Changing a nanobody against a Rhizobium formyl transferase domain

Our target is a formyl transferase N-terminal domain-containing protein from Rhizobium sp. Root149, possibly just one domain of it. The site combines exposed strands, hydrophobic side chains and charged loops.

The target sequence: MPDHIREQARYCIGYHPSLLPLHPGKIAVAEAIAAGDRVTGGTVYHLTDAMDGGPIAFQDWCFIGKGETPADLWRRALGPMGLELLLKTVDHLAAYGFIPAEEQERV

The starting nanobody: EVQLVESGGGLVQPGGSLRLSCTASGMISDIIMIGWYRQAPGNQRELAATILVDGDIYYADSVKGRFTISRDKNTVYLQMNSLKPEDTAVYYCHLLEQRLYRVIKNYWGQGTQVTVSS

Numbering runs sequentially along each chain, with no antibody scheme. Every structure and every shift in binding here comes from computation rather than experiment.

At the outset, the binder's CDR3 lies along the target strand around Gln59, CDR1 meets target Val39 and Trp61, and CDR2 and the framework cover target Ala35 to Arg38. Each mutant is built on the current lead and compared with it. Changes are always in the binder.

We begin with Ile32Pro and Val103Lys. In CDR1, Ile32 rests on target Val39 and Trp61; in CDR3, Val103 touches target Glu102. The predicted call is a large loss of binding. No reliable pose emerges. Proline may distort CDR1, but either change could be responsible.

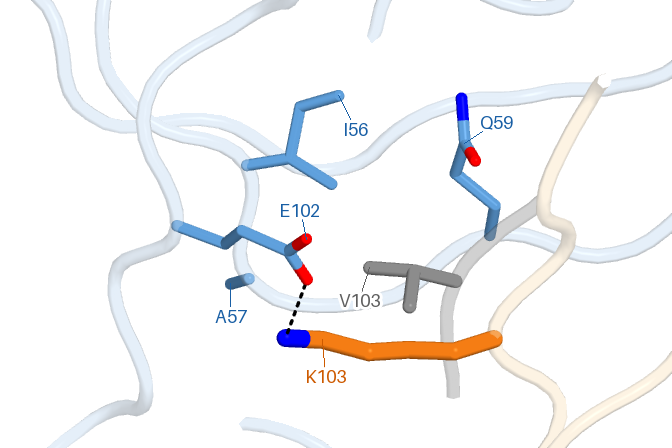
Val103Lys near target Gln59 and Glu102, with the old side chain gray, the new one orange and target residues blue. Only one of the repeated predictions is pictured each time, with dashes for its possible hydrogen bonds; the text goes by what most predictions agree on, which may be fewer bonds.

Next come Ile32Gly, Tyr58Gln and Tyr101Thr. Besides the Ile32 contacts, these involve CDR2's Tyr58, lying against target Arg38, and CDR3's Tyr101, whose backbone hydrogen-bonds to target Lys88. If they are introduced, binding is expected to weaken sharply. The placement is uncertain, plausibly because two patches lose nonpolar surface.

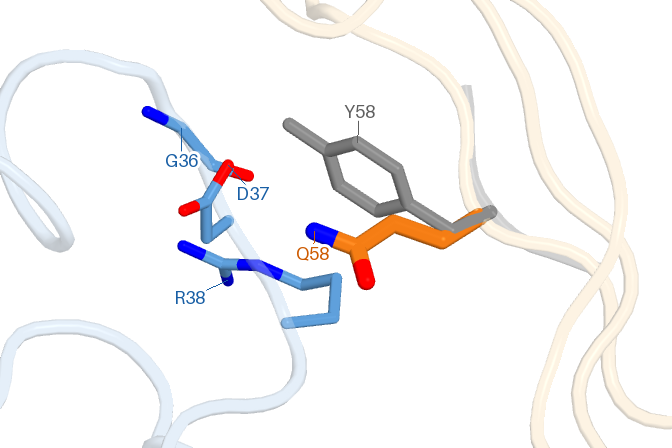
Tyr58Gln, overlaid on the earlier pose, near target Asp37 and Arg38.

Tyr101Ile, Val103Ala and Ile104Ser all fall in CDR3. Ile104 contacts target Leu19, Gln59 and Trp61, and its backbone bonds to that glutamine. What the trio produces is much weaker predicted binding. There is no dependable pose, and a small polar serine seems a poor filler for that largely hydrophobic spot.

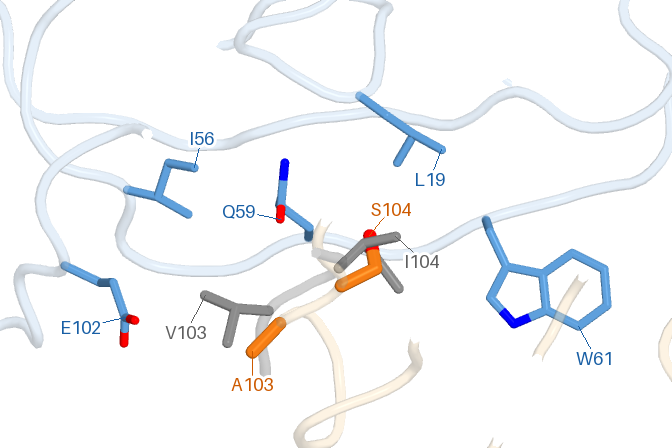
Ile104Ser and Val103Ala, overlaid on the earlier pose, near target Leu19, Gln59 and Trp61.

Now take Leu96Phe and Asn106Asp, also in CDR3. Leu96 touches target Leu19 and Val39, and Asn106 touches target Leu22. Due to this pair, the modelled interaction is undermined. The ring additionally reaches target Leu22, but the framework loses contacts with target Ala35 through Asp37. Extra bulk may be tilting the binder.

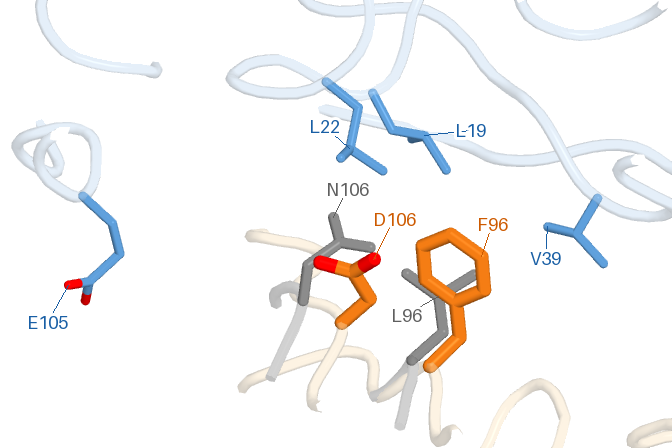
Leu96Phe and Asn106Asp near target Leu19, Leu22 and Val39.

Consider Asp54Tyr with Tyr101Phe. Asp54, in CDR2, only grazes target Phe63, while Tyr101 has its backbone bond to target Lys88. The computed call is essentially no change, and the lead stays. Neither new ring holds a steady contact, suggesting both positions are peripheral.

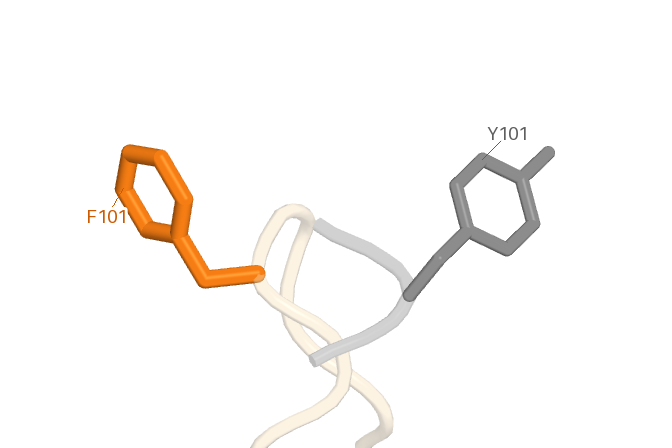
Tyr101Phe, with the old binder overlaid on the new pose and no target residue near enough to draw.

Another mutant combines Ile32Val, on the target's Val39 and Trp61, with Lys105Asp, where the CDR3 lysine forms a salt bridge to target Glu102. With these in place, binding is predicted to fall steeply. No trustworthy pose results. Putting an acid beside glutamate is the likelier culprit, though trimming Ile32 may matter too.

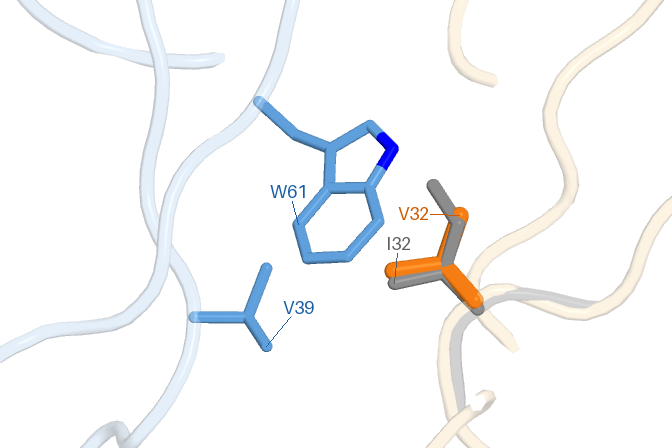
Ile32Val near target Val39 and Trp61.

Then we have Val53Met, Leu96Gly and Ile104Gly. Val53, in CDR2, sits against target Trp61, and the other two flank target Leu19. The set produces far weaker computed binding. Its pose is unresolved; two glycines probably remove hydrophobic packing and loosen CDR3.

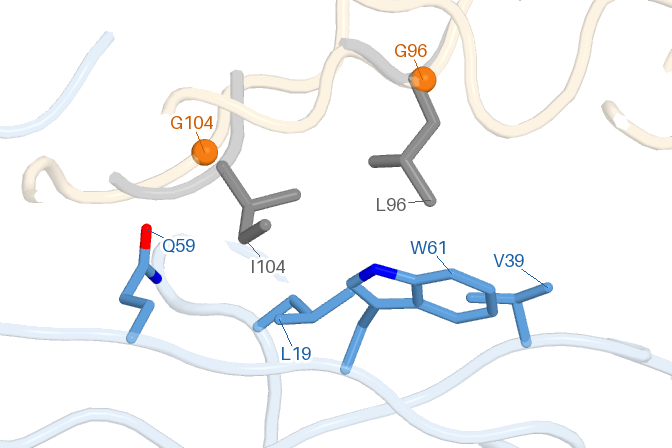
Ile104Gly and Leu96Gly, overlaid on the earlier pose, near target Leu19, Val39 and Trp61.

Tyr101His, Arg102His and Val103Asp alter three neighbors. The middle one, Arg102, hydrogen-bonds to the backbone of target Ile56, Ala57 and Gln59, leans on target Phe58 and Pro100, and forms a salt bridge with target Glu102. Due to these changes, the predicted interaction is weakened. His102 keeps the Gln59 backbone bond, which Asp103 now shares, but turns toward target Asp60, Leu85 and Lys88. Binder Ile32 loses target Val39, and binder Tyr37 loses target Asp37, so the rearranged loop may unsettle the wider fit.

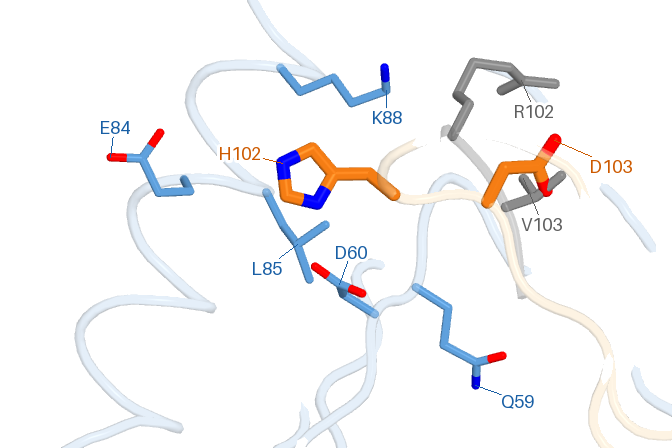
Arg102His and Val103Asp near target Gln59, Asp60 and Lys88, with the old binder overlaid on the new pose.

Leu52Trp and Arg102Trp replace that same arginine and a CDR2 leucine lying against target Arg38 and Phe63. The call is a large predicted loss. No convincing pose appears, and either indole may be too bulky.

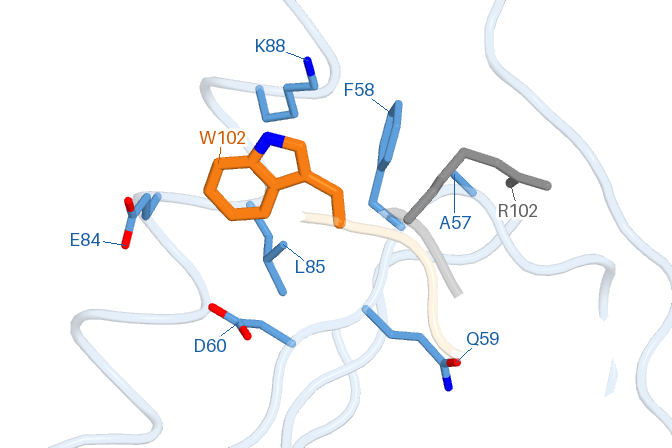
Arg102Trp near target Phe58, Gln59 and Asp60.

With Ile32Phe, Asp54Asn and Tyr101Glu, we revisit the contacts to target Val39 and Trp61, Phe63, and Lys88, respectively. If all three go in, binding is expected to weaken greatly. The pose is doubtful. Since the latter two positions seem peripheral, crowding at position 32 is a reasonable suspicion.

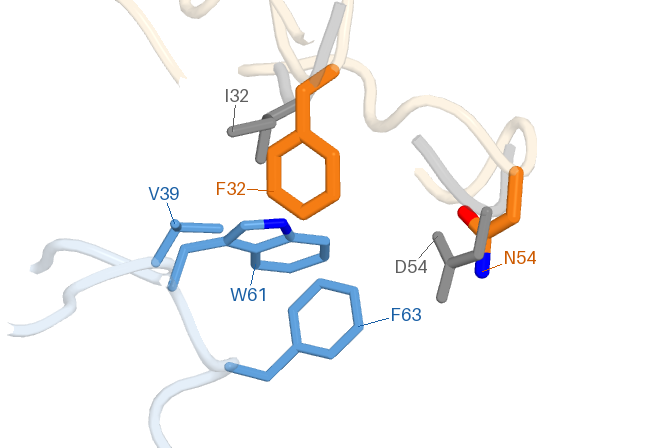
Ile32Phe and Asp54Asn, overlaid on the earlier pose, near target Val39, Trp61 and Phe63.

Leu96Asn and Arg102Glu change the leucine on target Leu19 and Val39 and the arginine paired with target Glu102. What they produce is much poorer modelled binding. Without a firm pose, we can only suspect charge repulsion and a polar group stranded on a greasy patch.

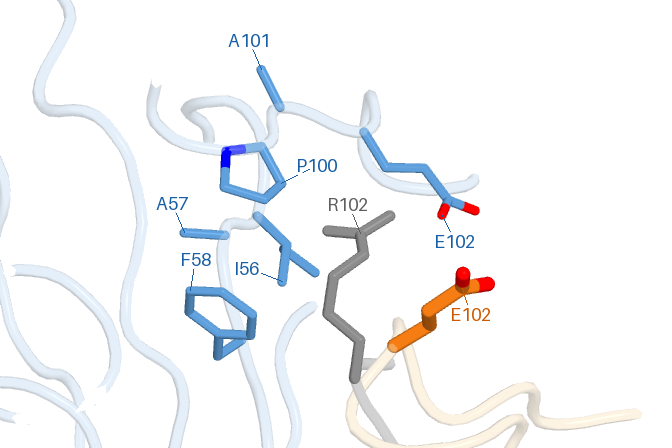
Arg102Glu near target Ala57, Phe58 and Glu102.

Now for Gln98Met and Val103His in CDR3. Gln98 hydrogen-bonds to target Trp61, and Val103 touches target Glu102. Owing to this pair, the computed interaction is undermined. The placement is unreliable, so contacts cannot tell us why.

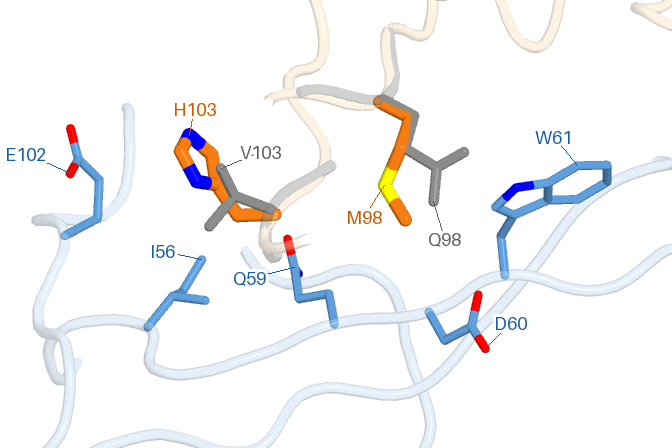
Val103His and Gln98Met near target Gln59, Trp61 and Glu102.

Met33Glu and Lys105Arg come next. Met33, in CDR1, rests on target Val39, and Lys105 pairs with target Glu102. The predicted call is a large gain, and this becomes the current lead. Glu33 only brushes the valine, while Arg105 forms salt bridges with target Glu102 and Glu105 and bonds to the backbone of target Glu103. Arginine's broad, positive head plausibly suits this acidic loop, though the two changes are not tested apart.

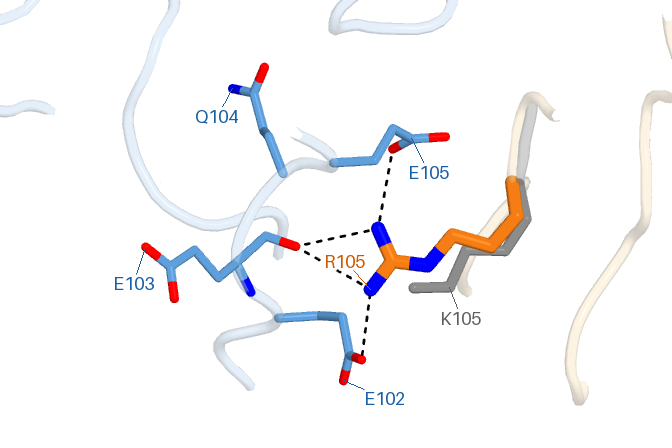
Lys105Arg near target Glu102, Glu103 and Glu105.

On that background we try Arg102Asn and Asn106Ala. Arg102 spans the target's strand and its Glu102; Asn106 touches target Leu22 and bonds through its backbone to target Glu105. If these are introduced, binding is predicted to improve, so both join the lead. Asn102 gives up the salt bridge but retains target Phe58 and the bonds to the Ala57 and Gln59 backbone, and Ala106 still meets target Leu22. Fitting the strand may matter more here than positive charge, although lost contacts hardly explain a gain.

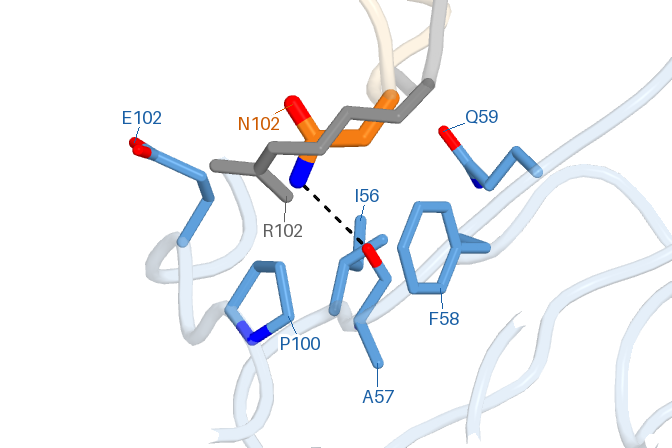
Arg102Asn near target Ala57, Phe58 and Gln59.

Next are Asp56Glu and Gln98Arg. Asp56, in CDR2, has no lasting target contact, and Gln98 now just skims target Trp61. They produce about the same predicted binding, and neither is kept. Glu56 stays free, while Arg98 gains a salt bridge to target Asp60 and a bond to the target Gln59 backbone. Perhaps the cost of shedding water offsets these.

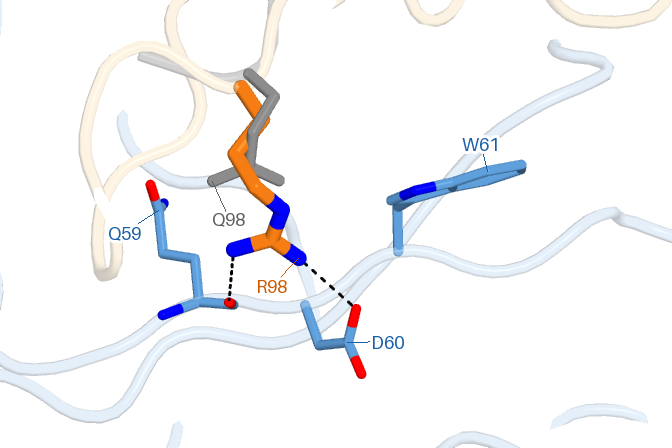
Gln98Arg near target Gln59, Asp60 and Trp61.

Asp56Glu appears again with Leu96Ile and Tyr101Pro. Leu96 touches target Leu19 and Val39, and Tyr101 now lies on target Phe58 and bonds to target His92. Due to these changes, the modelled interaction is reinforced, and all three enter the lead. Ile96 keeps only the valine, and neither Glu56 nor Pro101 steadily touches the target. Contacts do not explain this; proline and a branched isoleucine may help hold CDR3 in shape.

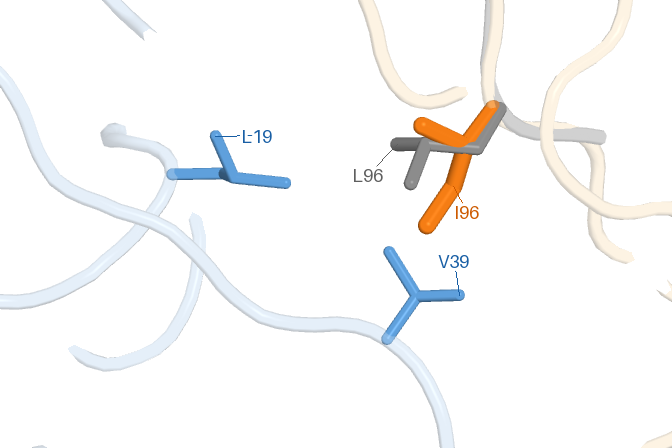
Leu96Ile near target Leu19 and Val39.

Leu52Tyr and Ala106Ile replace the leucine on target Arg38 and Phe63 and the alanine on target Leu22. The computed call is a large loss, and the lead stands. Tyr52 adds target Val39 and Ile106 adds target Leu19, but the binder shifts, pulling its Glu33 off target Val39 and its Tyr37 off target Asp37. The larger side chains probably pry the surfaces apart.

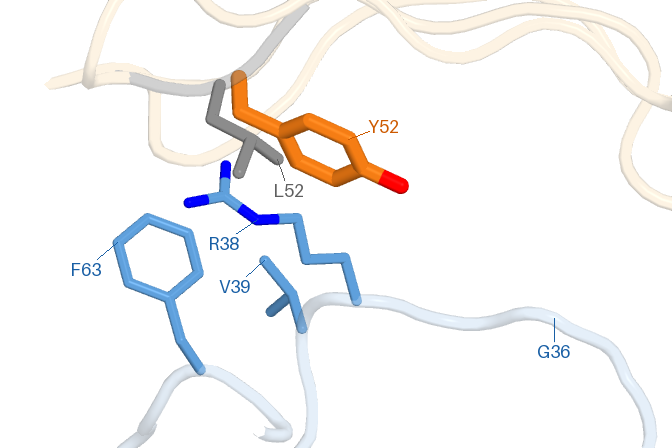
Leu52Tyr near target Arg38, Val39 and Phe63.

The best design overall therefore carries Met33Glu, Asp56Glu, Leu96Ile, Tyr101Pro, Arg102Asn, Lys105Arg and Asn106Ala. Its predicted binding is far better than the start's, with a confidently modelled interface.

Its sequence: EVQLVESGGGLVQPGGSLRLSCTASGMISDIIEIGWYRQAPGNQRELAATILVDGEIYYADSVKGRFTISRDKNTVYLQMNSLKPEDTAVYYCHLIEQRLPNVIRAYWGQGTQVTVSS

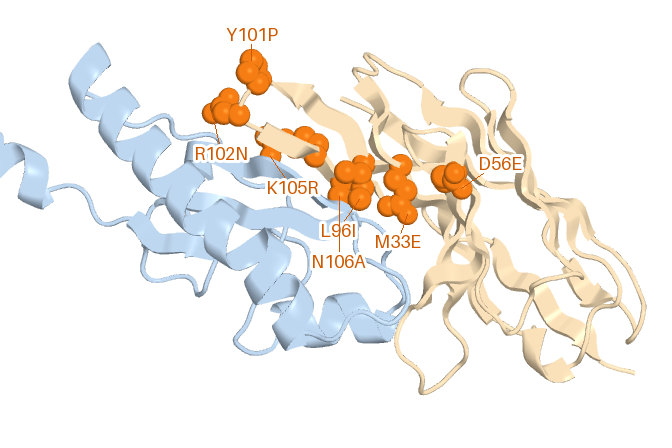
The final complex, with the target pale blue, the binder pale orange and side chains differing from the start as orange spheres.

So what does this target want? Every change came with others, so these preferences are inferences. The predictions favor a CDR3 that follows the target's strand, with asparagine at binder position 102 and Ile104 both hydrogen-bonding to target Gln59, and arginine at binder position 105 facing the acidic loop. They favor medium aliphatic side chains around target Leu19, Val39, Trp61 and Phe63, supplied by binder Ile32, Leu52, Val53, Ile96 and Ile104. They also favor keeping binder Val103, a small residue at 106, and binder Tyr37, Leu47 and Tyr58 against target Ala35 to Arg38. Binder positions 54, 56 and 101 look more permissive.

The predictions argue against acids at binder positions 102 and 105, glycine or polar residues at 96 and 104, and large rings at 32, 52, 96 and 102. A new contact seems of little use here if it pushes the rest of the binder out of place.